The target is an SH3 domain-containing protein from Gammaproteobacteria.

Target sequence: MNKIVLLLALCFTGFAHSAADSPGNYFASADSLKELLAPAANAAVTNTIYKGQSVEVFEVKNGWARVSKYYDGAIEGTSGQVARWVSAQYLSDEKPTPASVAVDNKLEQAIKGSDDFSKYRPGLVKGSQELISSGKCTLADFTEMGGWMRSVNHKPKPVYFTYCGGMKLSNKIYLNVQTTEIFK

Starting minibinder: DRDADKLLSFEEMENLFKEFIKEEGLEPLDSSSVRAYFDRLMNPARERKPTFSKREVLSLFEEMYSEVRKAQ

Predicted starting complex, target first:
Amino acid sequence: MNKIVLLLALCFTGFAHSAADSPGNYFASADSLKELLAPAANAAVTNTIYKGQSVEVFEVKNGWARVSKYYDGAIEGTSGQVARWVSAQYLSDEKPTPASVAVDNKLEQAIKGSDDFSKYRPGLVKGSQELISSGKCTLADFTEMGGWMRSVNHKPKPVYFTYCGGMKLSNKIYLNVQTTEIFK
Amino acid sequence: DRDADKLLSFEEMENLFKEFIKEEGLEPLDSSSVRAYFDRLMNPARERKPTFSKREVLSLFEEMYSEVRKAQ
Repeated sequence: MNKIVLLLALCFTGFAHSAADSPGNYFASADSLKELLAPAANAAVTNTIYKGQSVEVFEVKNGWARVSKYYDGAIEGTSGQVARWVSAQYLSDEKPTPASVAVDNKLEQAIKGSDDFSKYRPGLVKGSQELISSGKCTLADFTEMGGWMRSVNHKPKPVYFTYCGGMKLSNKIYLNVQTTEIFK
Repeated sequence: DRDADKLLSFEEMENLFKEFIKEEGLEPLDSSSVRAYFDRLMNPARERKPTFSKREVLSLFEEMYSEVRKAQ
């Protein structure tokens, strides 16, 4: 088996792994990942971890992974017991390889022109990675379209669209960048 | 850098949109109708200009298609 098989194996290494769904050892799969003091999107941020950094998950709750033991909230300037939580969808059970990192960097370059990229970077990257790993899109598709555009038709939801396989309505794809839901 | 050679004139955008509508099986549009939809979508936040990037065209198409579907 030759160059084609090797290329496919390299393309799948970084994208084949499921989000954290149970206690265990994981790696951050987003470029940066905020640690929050509660399992809620509006909770106070206490730290940031970066792609490839290892974490232990103690529990998963409503899409949030607890990555520390509970400790005194006074350390964080608050009351009661707190712990550190990250979005579970950005944890992976496999360590990133140099090849998968190189592919991820090319993808980010292809989509960095997306509307609101700085604000929704993790969701845009994850949705794009999922579309590539499923074979729905290629890296060239994202390069051709210049990434994602904000959908006016789905406001106020944070929904973005692109085309994979050419600019035809049957090739249009929507992504909710907060839930990472992909739909047509 | 990636899109310097992908600027589209208004006429090129009109022609692409007519083809886009035709491929979707909707009623064909003439240039005056395409221009009317375009003009209706040119609100204060959107600049009128002689050329458009591919991204601008894709965003306009999403909005214009929605308006055309409502009318047909």

All structures and effects on binding described here were predicted by a model, and none was measured at the bench.

## Step 1: L58E

L58E, which put an acid in place of a leucine in binder helix 3, was predicted to be harmful. Neither the starting design nor the variant could be placed reliably on the target, so contacts offered no explanation. The start remained the parent, the design on which the next edits were made.

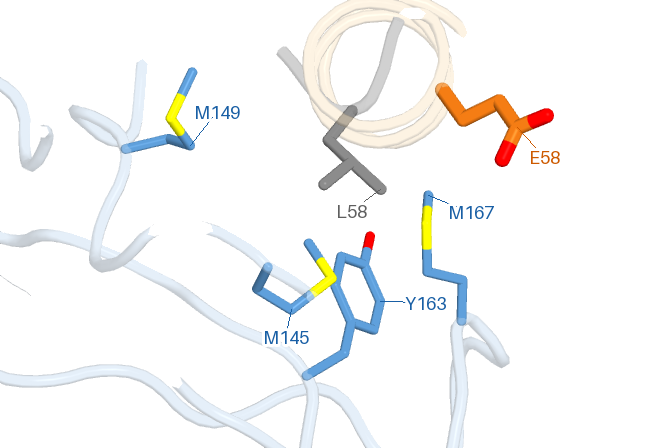
L58E beside target Met145, Met149, Tyr163 and Met167, with the old side chain gray, the new one orange and target residues blue. Here and below, any dashes link polar atoms that lie close in one sampled model; the text follows the consensus of the predictions, so the two can differ.

## Step 2: R2T, K54H, R55A

With R2T in the binder's N-terminal loop and K54H and R55A in helix 3, computed binding went down. The edits removed positive charge, but the binder's position stayed uncertain and the cause could not be traced.

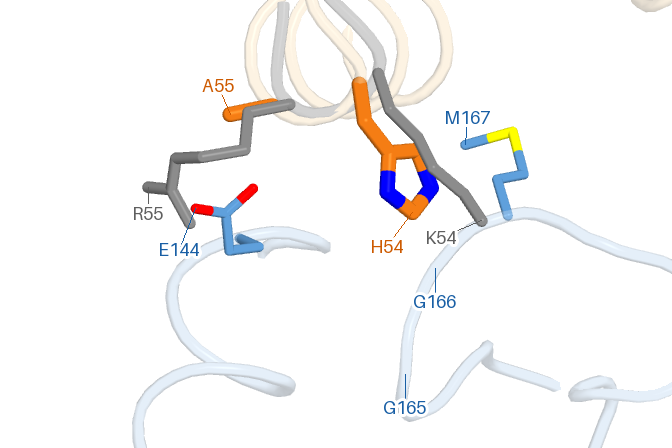
R55A and K54H near target Glu144 and Met167, with the old binder laid onto the new pose.

## Step 3: E24R

The charge reversal E24R, in helix 1, was expected to hurt. Again there was no dependable interface to interpret, and the parent stood.

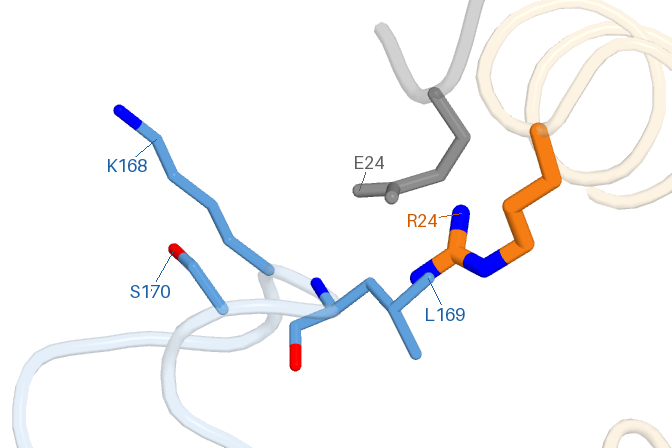
E24R with target Lys168, Leu169 and Ser170.

## Step 4: E24V, R55V, F61V

Together, E24V, R55V and F61V were predicted to destabilize the complex and were dropped. Valine is a poor helix former and may have weakened helices 1 and 3, though no trustworthy contacts were available.

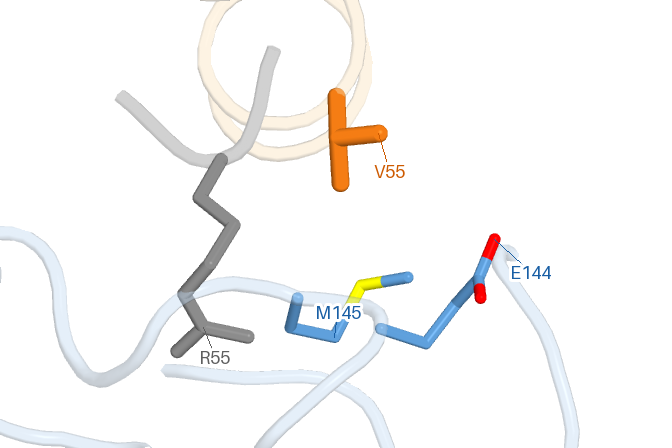
R55V near target Glu144 and Met145, with the old binder superimposed on the new pose.

## Step 5: F20Y, K54R, L58V

F20Y in helix 1, with K54R and L58V in helix 3, was expected to reduce affinity. These fairly conservative edits left the binder's placement unresolved and the decline unexplained.

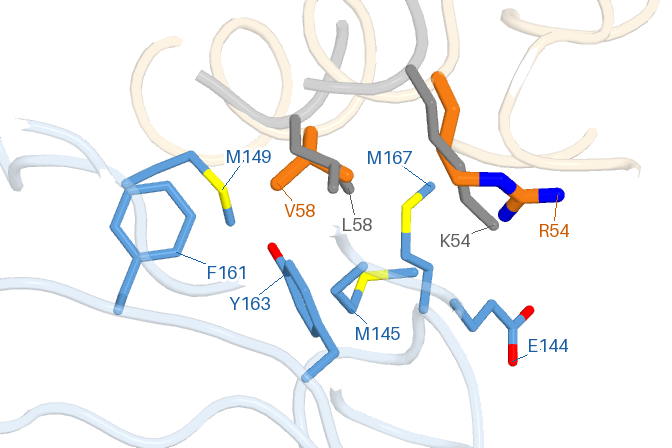
L58V and K54R with target Glu144, Met149, Tyr163 and Met167.

## Step 6: F20L

F20L, in helix 1, was predicted to be helpful and was carried forward. The binder now took a well-defined position, with Leu20 against target Met167. A smaller, more flexible hydrophobic side chain may have fitted there better than an aromatic ring. That would agree with step 5, although the tyrosine was not tested alone.

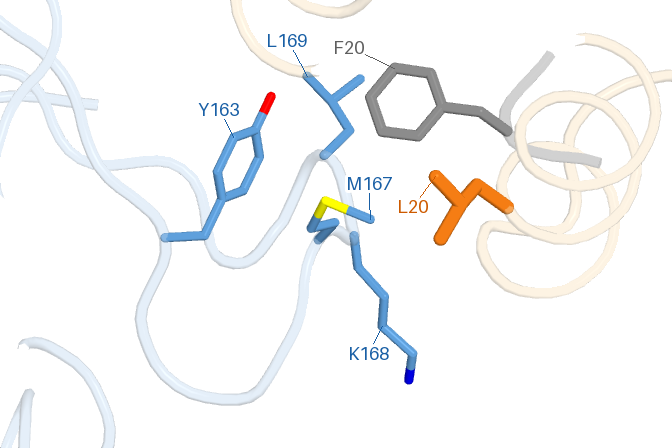
F20L among target Tyr163, Met167, Lys168 and Leu169.

## Step 7: R2L, E24Y, L58W

Combining R2L, E24Y and L58W sent computed binding sharply down. In the parent, binder Glu24 lay against target Leu169 and hydrogen-bonded to its backbone, while binder Leu58 nestled among target Met149, Tyr163 and Met167. Binder Arg2 had no lasting contact. The variant lost its defined position. Tryptophan may have been too bulky for that hydrophobic patch, or tyrosine a poor substitute for Glu24, but the effects could not be separated.

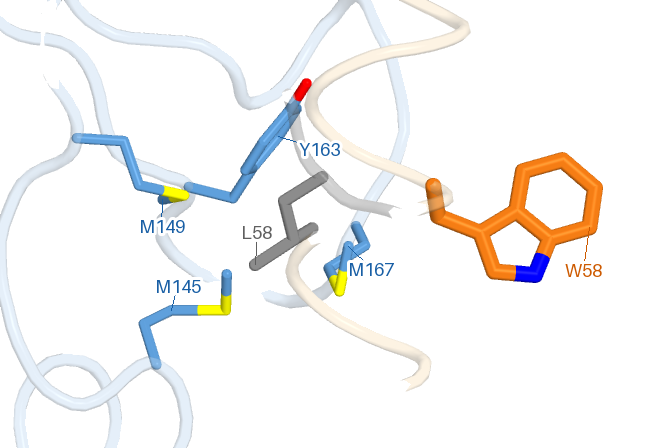
L58W with target Met145, Met149, Tyr163 and Met167.

## Step 8: D3F, E63A, S66P

D3F in the loop, with E63A and S66P in helix 3, was expected to enhance affinity, and all three joined the parent. Binder Asp3 had no regular partner, whereas Phe3 rested on target Glu144, Met145 and Met167. Methionines make good neighbours for an aromatic ring.

Binder Ala63 kept the glutamate's contact with target Val152, and Pro66 sat against target Asn153, which serine had only grazed. Binder Phe61 also reached target Leu169. The added packing plausibly explained the gain, without singling out one edit.

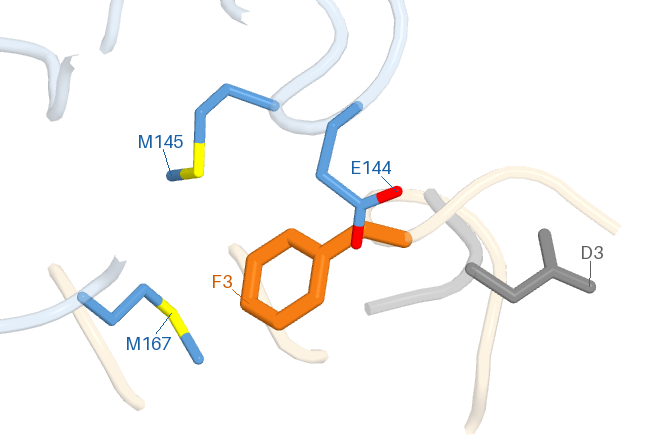
D3F near target Glu144, Met145 and Met167, with the old binder overlaid on the new pose.

## Step 9: R2I, L20A, L58I

The set R2I, L20A and L58I was predicted to be very harmful, and the binder no longer docked convincingly. Alanine may have been too short to replace binder Leu20 on target Met167. Isoleucine, which branches nearer the backbone than leucine, may also have fitted poorly against target Met149, Tyr163 and Met167. Binder Arg2 had only brushed target Gly146.

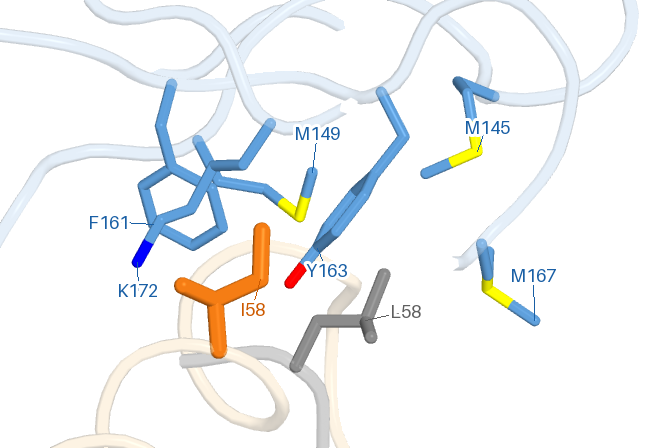
L58I with target Met149, Phe161, Tyr163 and Met167, the variant laid onto the parent's pose.

## Step 10: R2Y, F3M, E23Q

R2Y, F3M and E23Q were expected to reduce affinity greatly. The edits removed the binder's Phe3 ring from target Glu144, Met145 and Met167, and neutralized Glu23, a helix 1 residue lying against target Lys168. Either loss could have mattered, but the variant had no reliable bound arrangement to examine.

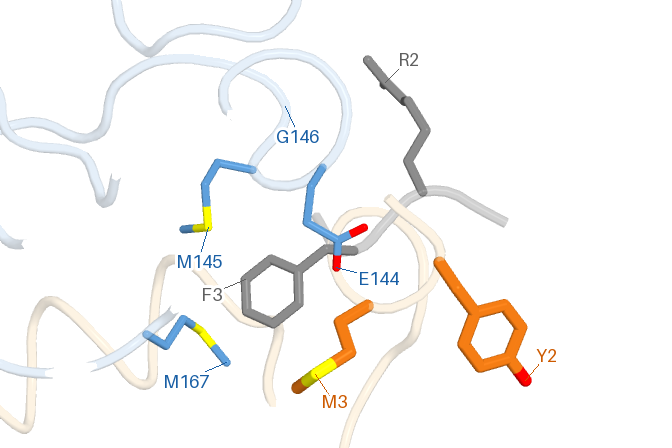
F3M and R2Y near target Glu144, Met145, Gly146 and Met167, the variant superimposed on the parent's pose.

## Step 11: A4L

The loop edit A4L was predicted to destabilize the complex. Binder Leu4 pressed against target Met145, Gly146 and Met149, where alanine had made only glancing contact, and binder Glu24 regained its hydrogen bond to the backbone of target Leu169. However, binder Phe3 left target Glu144 and Met145, and binder Leu16 left target Met167. The larger side chain seemed to displace more useful packing than it supplied.

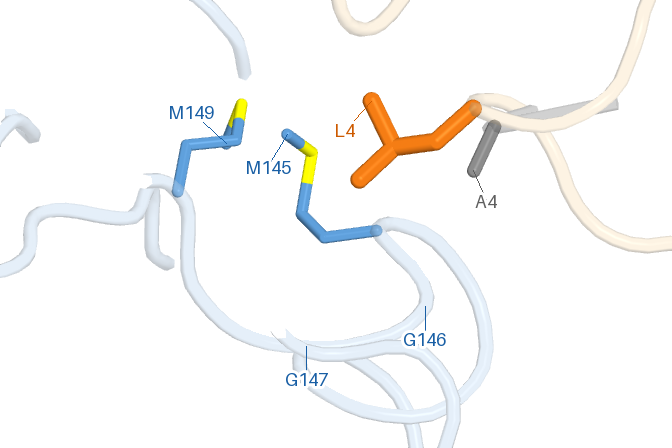
A4L beside target Met145, Gly146, Gly147 and Met149.

## Step 12: L20D, R55Y, Y65L

After L20D, R55Y and Y65L, computed binding went down. Binder Arg55 had formed a salt bridge with target Asp115 and a hydrogen bond to the backbone of target Gly113. Tyr55 hydrogen-bonded to Asp115 and stayed on target Met149, but lost both the charge pairing and the backbone bond.

Binder Asp20 lay against target Leu169 instead of Met167, while Leu65 kept the tyrosine's contact with Leu169. The binder's loop contacts also shifted: Arg2 reached Met167, Phe3 lost packing, and Asp1 approached the like charge of target Glu144. Any of the losses, or that repulsion, could have contributed.

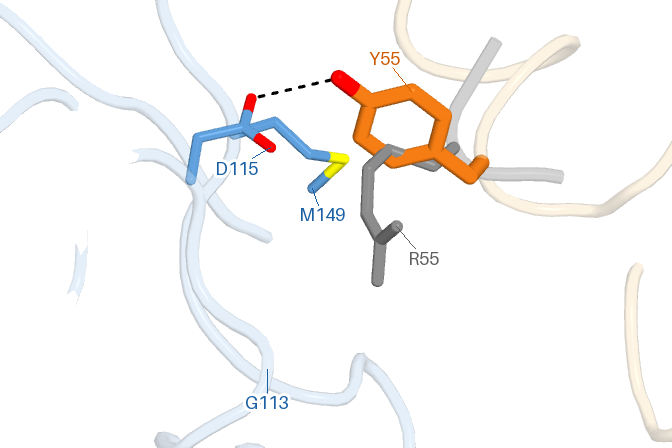
R55Y with target Gly113, Asp115 and Met149.

## Step 13: L16V, E62Q, Y65F

L16V, E62Q and Y65F were expected to hurt badly, and left no well-defined complex. Binder Glu62, in helix 3, had anchored a hydrogen-bond network with target Ser151, Asn153, Tyr174 and the Val152 backbone. Glutamine loses the charge and swaps an acceptor oxygen for a donor group, which may have broken that network. Shortening binder Leu16 on target Met167, or removing the Tyr65 hydroxyl near target Leu169, could have added to the cost.

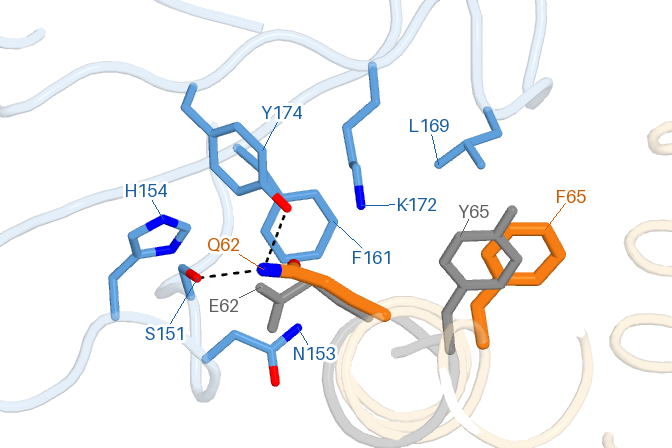
E62Q and Y65F with target Ser151, Asn153, Leu169 and Tyr174.

## Step 14: F3E

On its own, F3E was predicted to be harmful. Binder Glu3 only skimmed target Glu144 and lost the ring's contacts with target Met145 and Met167. This isolated edit suggested that an aromatic group suited the spot better than an acid, which would also face a like charge.

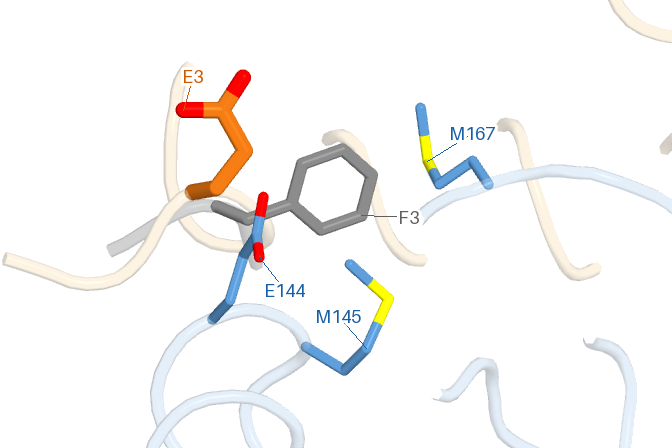
F3E beside target Glu144, Met145 and Met167.

## Step 15: L16I, S59T, M64I

With L16I in helix 1 and S59T and M64I in helix 3, computed binding went up sharply, and the variant became the parent. Binder Thr59 lightly touched target Arg150 and Val152, in addition to serine's neighbours Met149 and Phe161. Binder Glu62 gained a hydrogen bond to the backbone of target Asn153.

Meanwhile, binder Ile16 eased away from target Met167, and position 64 still had no persistent contact. Binder Phe3 and Glu23 lost their packing on target Met145 and Lys168, respectively. Better seating of helix 3 was possible, but the contacts did not explain so large a gain.

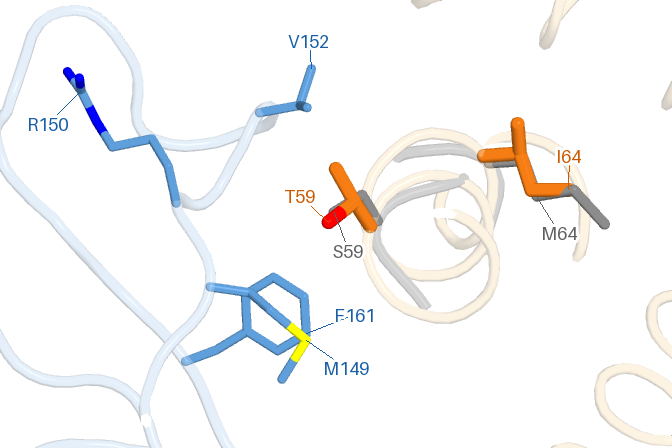
S59T and M64I with target Met149, Arg150, Val152 and Phe161.

## Step 16: A4L, E62D, Y65Q

A4L, E62D and Y65Q were predicted to destabilize the complex severely and were dropped. Binder Asp62 kept hydrogen bonds to target Ser151 and Tyr174 and gained a salt bridge with target Lys172, but its shorter side chain no longer bonded to target Val152 or Asn153. Binder Gln65 traded packing on target Leu169 for a hydrogen bond to Lys172.

Binder Leu4 gained packing but lost alanine's backbone hydrogen bond with target Glu144, and binder Arg55 lost its bonds to the backbones of target Gly146 and Trp148. The new contacts apparently could not repay these losses, though each edit's share was unknown.

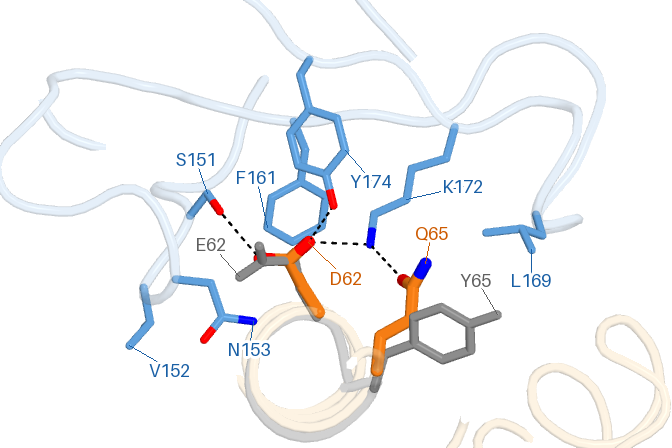
E62D and Y65Q with target Ser151, Asn153, Leu169, Lys172 and Tyr174.

## Final design and lessons

The best design came from step 15. It carried D3F, L16I, F20L, S59T, E63A, M64I and S66P, and was predicted to bind far better than the start, with a well-defined interface.

Final sequence: DRFADKLLSFEEMENIFKELIKEEGLEPLDSSSVRAYFDRLMNPARERKPTFSKREVLTLFEAIYPEVRKAQ

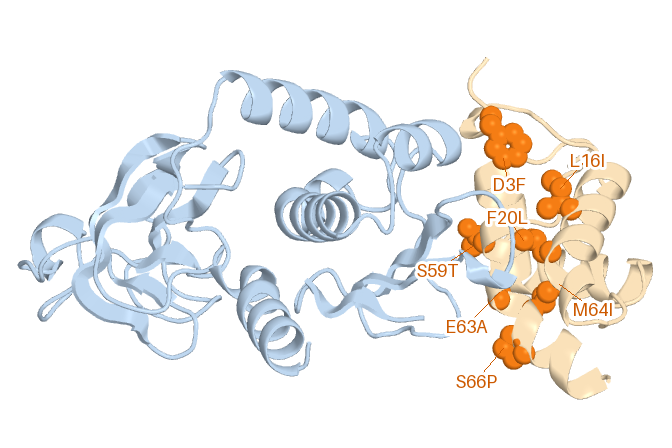
The final complex, with the target pale blue, the binder pale orange and side chains that differ from the start as orange spheres.

The predictions favored hydrophobic cover for the target surface around Met149, Phe161, Tyr163 and Met167. Binder Leu20 and Leu58 supplied it, with Phe3 also on Met167, while binder Glu24, Phe61 and Tyr65 surrounded target Leu169. Single edits supported leucine over phenylalanine at position 20, phenylalanine over glutamate at 3, and alanine over leucine at 4.

They also favored keeping long, charged side chains on helix 3: Arg55 for target Asp115 and nearby backbone groups, and Glu62 for target Ser151, Val152, Asn153 and Tyr174. They argued against an acid at binder position 3 and extra bulk at 4. On the weaker evidence of combined edits, they also argued against shrinking or charging Leu20, reshaping Leu58, replacing Arg55, and shortening or neutralizing Glu62.